The target was a putative zinc ribbon domain-containing protein from unclassified Bacteroidota, possibly a single domain of it: MEKQICQSCGITLTEENKGLNADKSQNEEYCHYCFNYGEFTEPKMTLDLQIKKLSEMAISNFNLSEDEALTMAKKTLPKLKRWQH

The starting binder was a nanobody: QVQLQESGGGSVQPGGSLTLSCAASGYTKGFFISGWFRQAPGKENEGVAAILTNGGTATYADSVKGRFTISRDNAKDTVYLRMNSLKPEDTAIYYCASVKKPVVDSSDLLYWGQGTQVTVSS

Modelled complex:
Amino acid sequence: MEKQICQSCGITLTEENKGLNADKSQNEEYCHYCFNYGEFTEPKMTLDLQIKKLSEMAISNFNLSEDEALTMAKKTLPKLKRWQH
Amino acid sequence: QVQLQESGGGSVQPGGSLTLSCAASGYTKGFFISGWFRQAPGKENEGVAAILTNGGTATYADSVKGRFTISRDNAKDTVYLRMNSLKPEDTAIYYCASVKKPVVDSSDLLYWGQGTQVTVSS
Repeated sequence: MEKQICQSCGITLTEENKGLNADKSQNEEYCHYCFNYGEFTEPKMTLDLQIKKLSEMAISNFNLSEDEALTMAKKTLPKLKRWQH
Repeated sequence: QVQLQESGGGSVQPGGSLTLSCAASGYTKGFFISGWFRQAPGKENEGVAAILTNGGTATYADSVKGRFTISRDNAKDTVYLRMNSLKPEDTAIYYCASVKKPVVDSSDLLYWGQGTQVTVSS
């Protein structure tokens, strides 16, 4: 069975981390870190800022170089629905 | 309670191969990034490889590119590091780590294991 991913940040969606629609039903496209109660938690986030955020997490948690971390983020995030217009 | 357990370490001659495993147990769903780092005696931790759990995009330190491969088996909640063409310089304790949240700030959601020794000597 193919697993769904958050179309904003890329985390694998689970029954526990799905965001909520305005009617409190589970959203099937976004996790609760990115989307809750029918709204994005950071509505002014841009793709460039999300790339920076993922890169900083990789640098701080895995001691990877900035270049390696940016490469990983730039390969993954632009493909997600939220960032495609 | 999340637990990570490394295995697969050992001693090999230069040019040999080993595959490390990192098995996750407990509440393991929702990992975002998993990876490996290593620490040689008297040296600081060095990042080795990381993989995004959502689609398998991976990145590697320059020192291991072309020789090491990180992969993930989502059904087993297990991350692997396949190490080929091993060199004495690869001798270190190897640790796996996983992050659950897509946030940067300090978090109790960085998990790592106890480490497994890899020794490469002629």

The site combined a helical surface, bearing target L54, M57, F62, M72 and T76, with loops carrying C9 to T14 and Y33. Binder F32 and I33 in CDR1 lay against its hydrophobic middle, CDR2 reached target M72, T76 and G10, and CDR3 stretched from target Y33 to F62. Numbering is sequential along each chain and follows no antibody scheme.

All structures and binding outcomes here were computed, and none was measured. Each round started from the best design so far, called the parent sequence.

## Round 1: position 31

F to N at position 31 was expected to reduce affinity. In CDR1, F31 had only grazed target I11, yet the variant could not be placed reliably on the target. So faint a contact did not explain the loss, and F31 stayed.

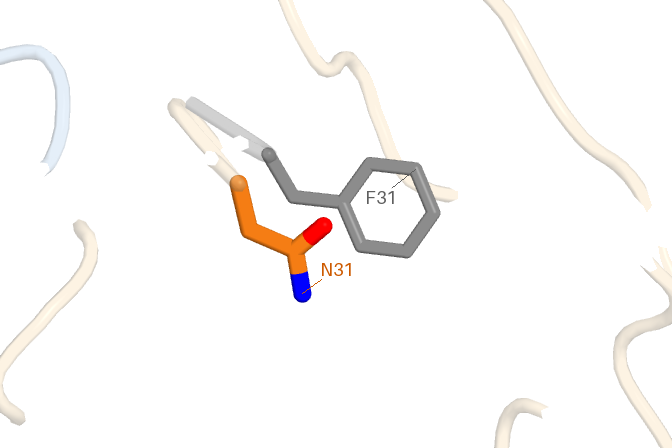
F to N at position 31, with the old side chain gray and the new one orange; target residues, blue in close-ups, are too distant to appear. Dashes in these pictures mark polar contacts in a single prediction; the text follows the consensus of the predictions, so the two can differ.

## Round 2: positions 30 and 102

G to I at position 30, with P to I at position 102, lowered the expected affinity. Binder G30 had skimmed the target loop around T12, while P102 in CDR3 had rested against target C9 and Y33. No dependable binding mode emerged. Glycine and proline both shape loops, so either replacement could have been responsible; neither was kept.

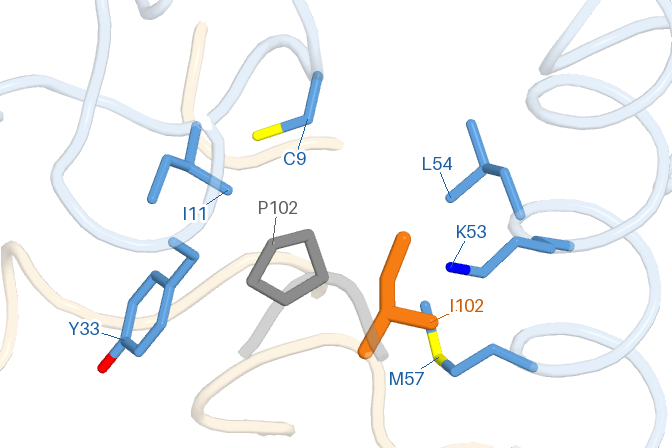
P to I at position 102, with target C9, Y33 and M57 among its neighbours.

## Round 3: positions 35 and 54

Combining G to N at position 35 with N to R at position 54 was expected to reduce affinity, and the parent sequence stood. Binder G35 had lain just within reach of target F62. N54 in CDR2 had contacted target I5 and hydrogen-bonded to the G10 backbone. Both replacements added bulk, but the variant's placement was uncertain, leaving crowding only a guess.

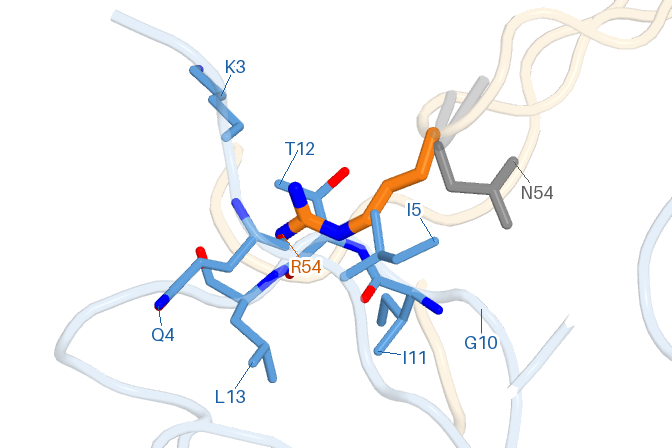
N to R at position 54, overlaid on the parent's pose near target I5, G10 and T12.

## Round 4: positions 31 and 35

With F to Y at position 31 and G to A at position 35, affinity was expected to fall. The original residues had made only glancing contact, with target I11 and F62 respectively. Adding just a hydroxyl and a methyl left no convincing complex, for reasons the contacts did not reveal, and the pair was dropped.

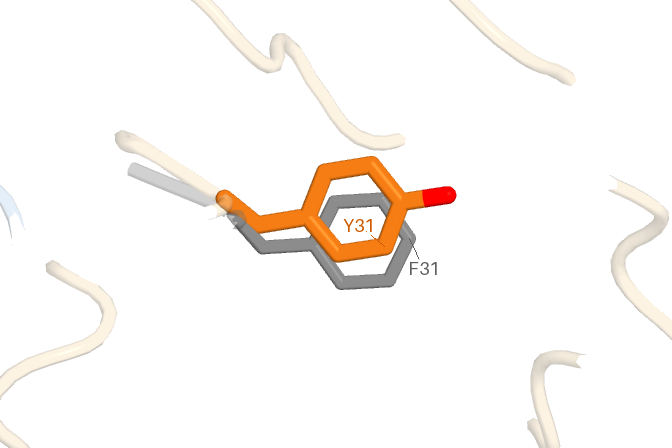
F to Y at position 31, with no target residue near enough to draw.

## Round 5: position 101

K to L at position 101 was expected to reduce affinity and was discarded. K101 in CDR3 had lain against target Y33, whereas the leucine variant had no well-defined placement. Lysine can lay its long chain along an aromatic ring while keeping its charge in water, which a branched leucine may have been unable to mimic.

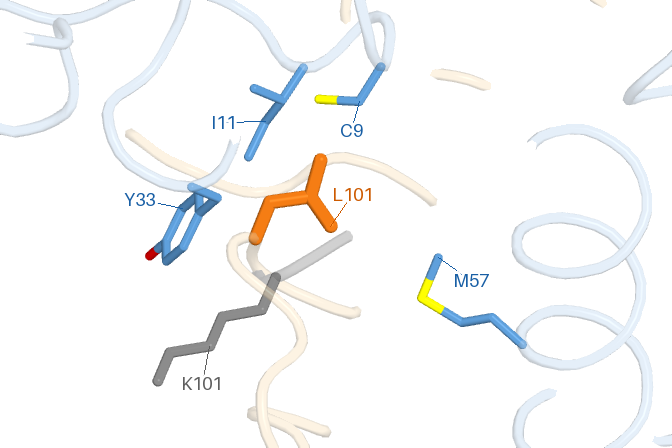
K to L at position 101, superimposed on the parent's pose beside target I11 and Y33.

## Round 6: positions 31 and 33

Together, F to L at position 31 and I to M at position 33 were expected to enhance affinity. Binder I33 had contacted target M57 and F62; M33 kept F62 and reached A58 and M72 instead of M57. L31 made no persistent contact, and binder Y27 left target E16. Flexible methionine plausibly fitted the hydrophobic helical surface better, although the pairing prevented crediting it alone. Both mutations entered the parent sequence.

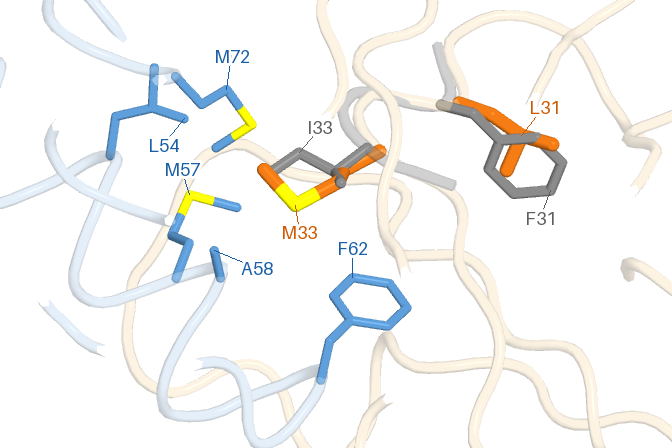
I to M at position 33 and F to L at position 31, with target M57, A58, F62 and M72.

## Round 7: position 54

Expected affinity rose with N to G at position 54, which was carried forward. Glycine gave up the hydrogen bond to target G10 and only brushed that loop. Elsewhere, however, binder F32 gained contact with target C9, and the backbones of binder T53 and P102 formed hydrogen bonds to target T12 and K53, respectively. Removing the side chain may have let the nanobody settle more comfortably.

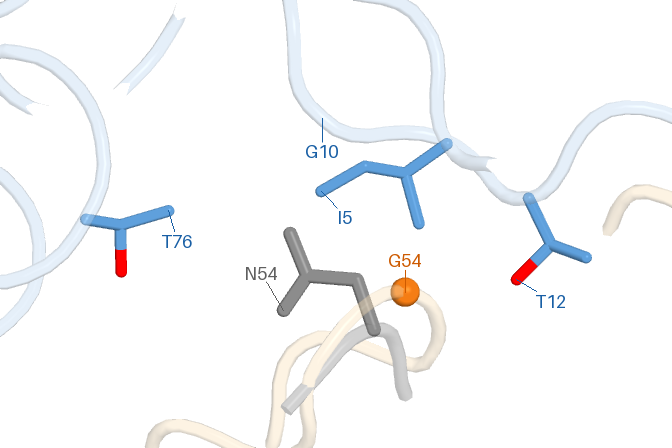
N to G at position 54, near target I5, G10 and T12.

## Round 8: positions 52 and 59

L to G at position 52, alongside T to S at position 59, was expected to reduce affinity greatly. Binder L52 had nestled among target L54, M72 and T76, while T59 had contacted target E68 and M72 and hydrogen-bonded to the E68 backbone. The variant found no reliable orientation and was rejected. Both mutations stripped nonpolar surface from CDR2, probably undermining the packing around target M72.

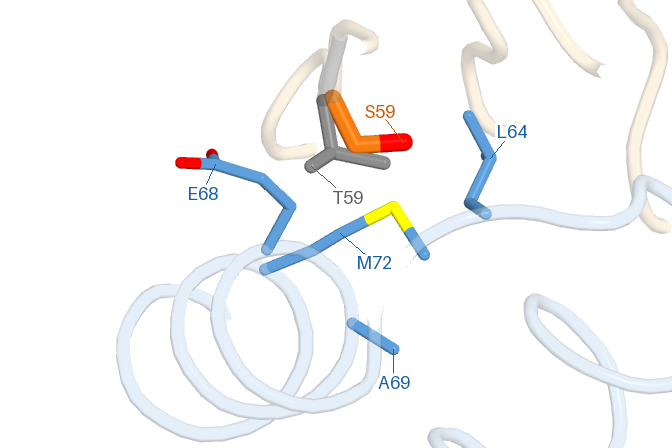
T to S at position 59, laid onto the parent's pose by target E68, A69 and M72.

## Round 9: positions 31 and 105

L to Q at position 31 and D to S at position 105 left expected affinity essentially unchanged. Q31 grazed target I11 as leucine had, and the light contact at binder position 105 shifted from target S60 to N61. Binder K29 lost its packing against target T14. Both mutated side chains appeared peripheral, and the parent sequence was retained.

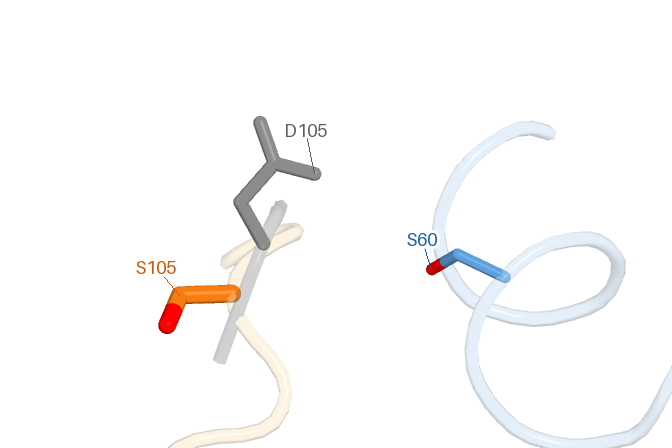
D to S at position 105, beside target S60.

## Round 10: position 101

On its own, K to G at position 101 was expected to reduce affinity. Packing against target Y33 gave way to faint contacts with I11, Y33 and M57. Binder F32 also lost target C9, and binder V104 lost target K53. The lysine, which stayed, seemed both to cover Y33 and to help seat other residues.

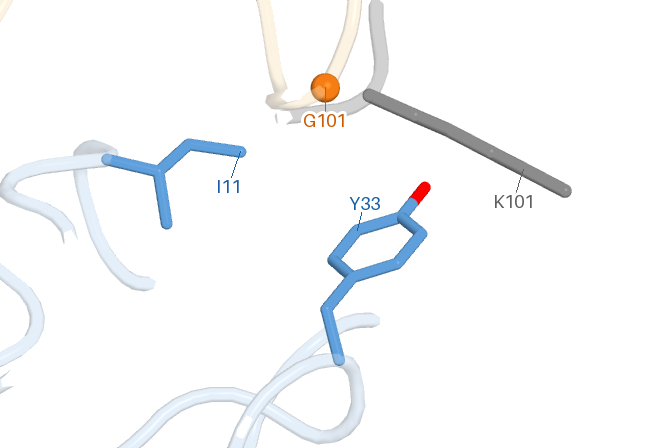
K to G at position 101, with target I11 and Y33.

## Round 11: positions 34 and 102

Pairing S to T at position 34 with P to A at position 102 brought a large drop in expected affinity. Binder S34 had scarcely met target F62, but P102 had sat against target C9 and Y33, its backbone hydrogen-bonded to K53. No trustworthy complex resulted, and the pair was set aside. As in round 2, losing the rigid proline ring was a plausible cause, though never tested alone.

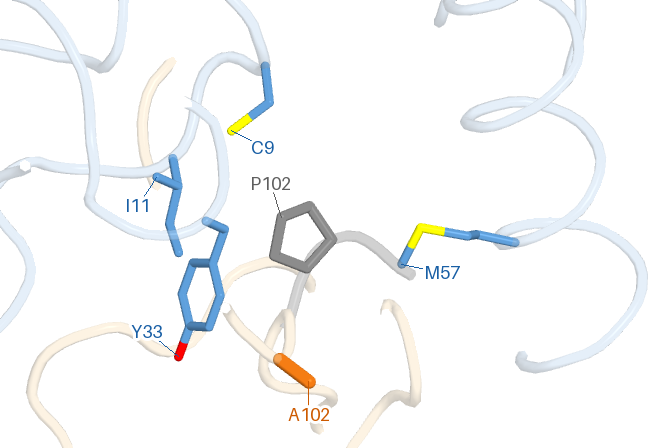
P to A at position 102, overlaid on the parent's pose near target C9 and Y33.

## Round 12: positions 33 and 101

Reverting M to I at position 33, with K to G at position 101, was expected to reduce affinity. I33 returned to target M57 and F62, giving up A58 and M72. G101 again only skimmed target Y33, and binder V104 lost target E56. Because the glycine had been unfavorable alone, the cost of the reversion remained unclear. The parent sequence kept M33 and K101.

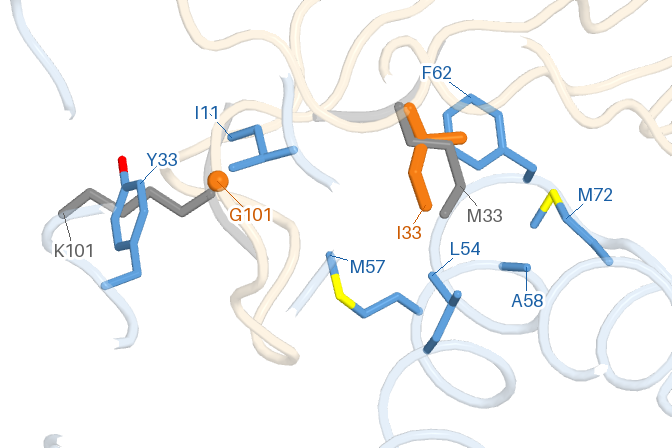
M to I at position 33 and K to G at position 101, with target Y33, M57, A58, F62 and M72.

## Round 13: positions 33 and 101

M to V at position 33 plus K to W at position 101 was expected to reduce affinity sharply, and neither was adopted. The variant could not be positioned with confidence. Valine may have been too short to span target A58, F62 and M72 as methionine had, and tryptophan too bulky for the lysine's place beside target Y33.

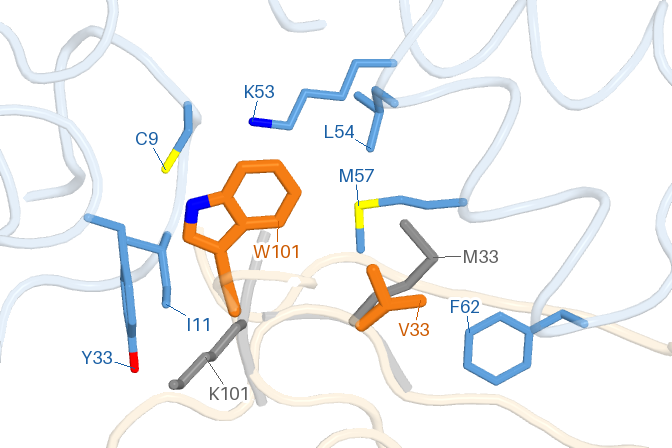
K to W at position 101 and M to V at position 33, laid onto the parent's pose near target Y33, M57 and F62.

## Round 14: positions 55 and 110

G to V at position 55 and L to M at position 110 were expected to enhance affinity greatly. Binder G55 had only brushed target I5, whereas V55 packed against T76. In CDR3, M110 turned leucine's marginal contact with target N61 and F62 into real packing. This added nonpolar contact apparently outweighed the loss of the T53 and P102 backbone hydrogen bonds, and of the contact between binder F37 and target N61. Both mutations joined the parent sequence, their separate shares unknown.

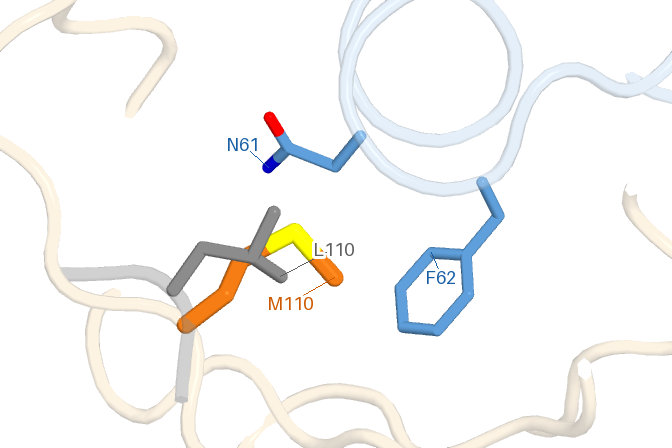
L to M at position 110, next to target N61 and F62.

## Round 15: positions 35 and 97

After G to I at position 35 and A to T at position 97, expected affinity fell steeply. I35 pressed on target F62, which glycine had only grazed, while T97 lost alanine's faint contact with it. Binder G47 gained a backbone hydrogen bond with F62, but binder F37, A50 and T57 lost their packing against target N63, F62 and K75, respectively. The extra bulk may have shifted the interface, and the pair was discarded.

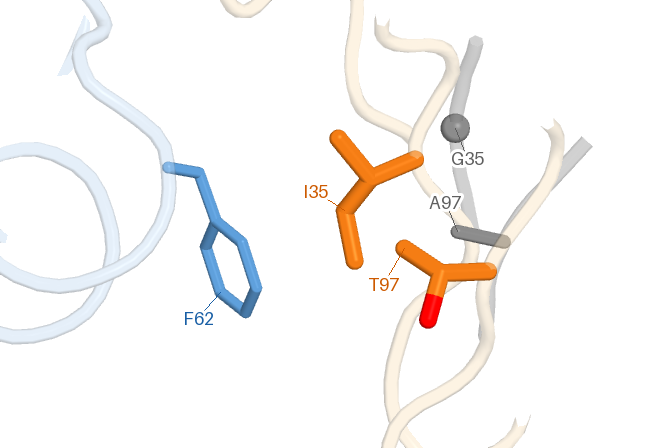
G to I at position 35 and A to T at position 97, with target F62.

## Round 16: positions 54 and 57

G to N at position 54, with T to M at position 57, was expected to reduce affinity substantially. Binder M57 still contacted target M72 and K75 but lacked threonine's hydrogen bond to T76. N54 packed against target K3 and I5, binder F32 traded target C9 for G10, and binder P102 gained target I11. The missing hydroxyl and the restored side chain at position 54 could each have contributed. The parent sequence was unchanged.

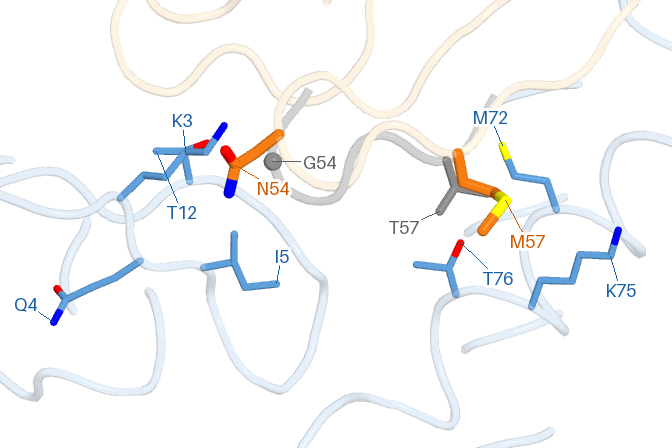
T to M at position 57 and G to N at position 54, with target K3, I5, M72, K75 and T76.

## Round 17: positions 53 and 100

T to V at position 53 and K to R at position 100 were expected to enhance affinity, and both were kept. V53 lost threonine's slight contact with target T12, while R100 brushed target Y33 in addition to I11. The gains lay elsewhere: hydrogen bonds formed between binder T59 and the target A69 backbone, binder D62 and target S65, and the binder V103 backbone and target N61. Binder V99 no longer packed against N61. The benefit was probably indirect, through small loop adjustments.

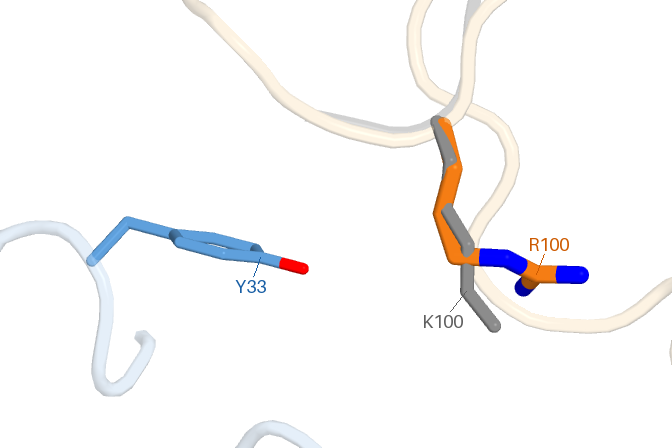
K to R at position 100, beside target Y33.

## The final design

The best design carried L31, M33, V53, G54, V55, R100 and M110, and had a confidently modelled interface and far higher expected affinity than the start: QVQLQESGGGSVQPGGSLTLSCAASGYTKGLFMSGWFRQAPGKENEGVAAILVGVGTATYADSVKGRFTISRDNAKDTVYLRMNSLKPEDTAIYYCASVRKPVVDSSDLMYWGQGTQVTVSS

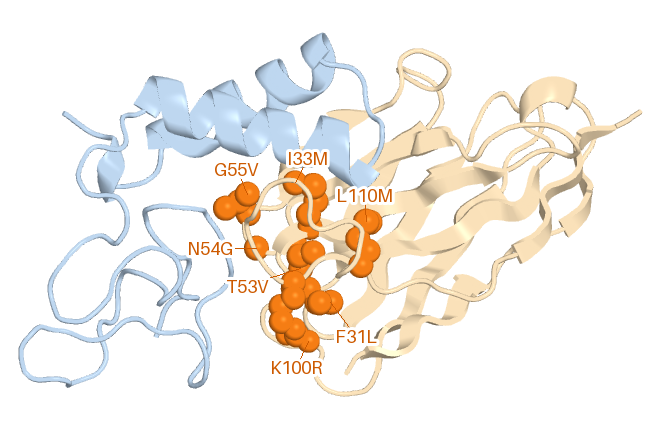
The final complex, with the target pale blue, the binder pale orange and side chains that differ from the start as orange spheres.

The predictions favored nonpolar coverage of the target's helical surface. The binder's aromatic F32 bridged target C9 and I11 to L54 and M57, while flexible M33 and M110 joined F37, A50 and V99 around target F62. In CDR2, aliphatic L52 and V55 lay against target T76, and T57 and T59 combined hydrogen bonding with packing on target M72.

At the edges, the models favored lysine at binder position 101 and probably proline at 102, both against target Y33, and glycine at 54 beside the G10 loop. Polar contacts completed the final interface: binder V103, D105 and S106 hydrogen-bonded to target N61, and framework K65 formed a salt bridge with target E68.

The predictions argued against replacing binder K101, and against asparagine at position 31. On the evidence of paired mutations only, they also disfavored enlarging G35, replacing P102, shortening M33, trimming L52 and T59, or removing the T57 hydroxyl.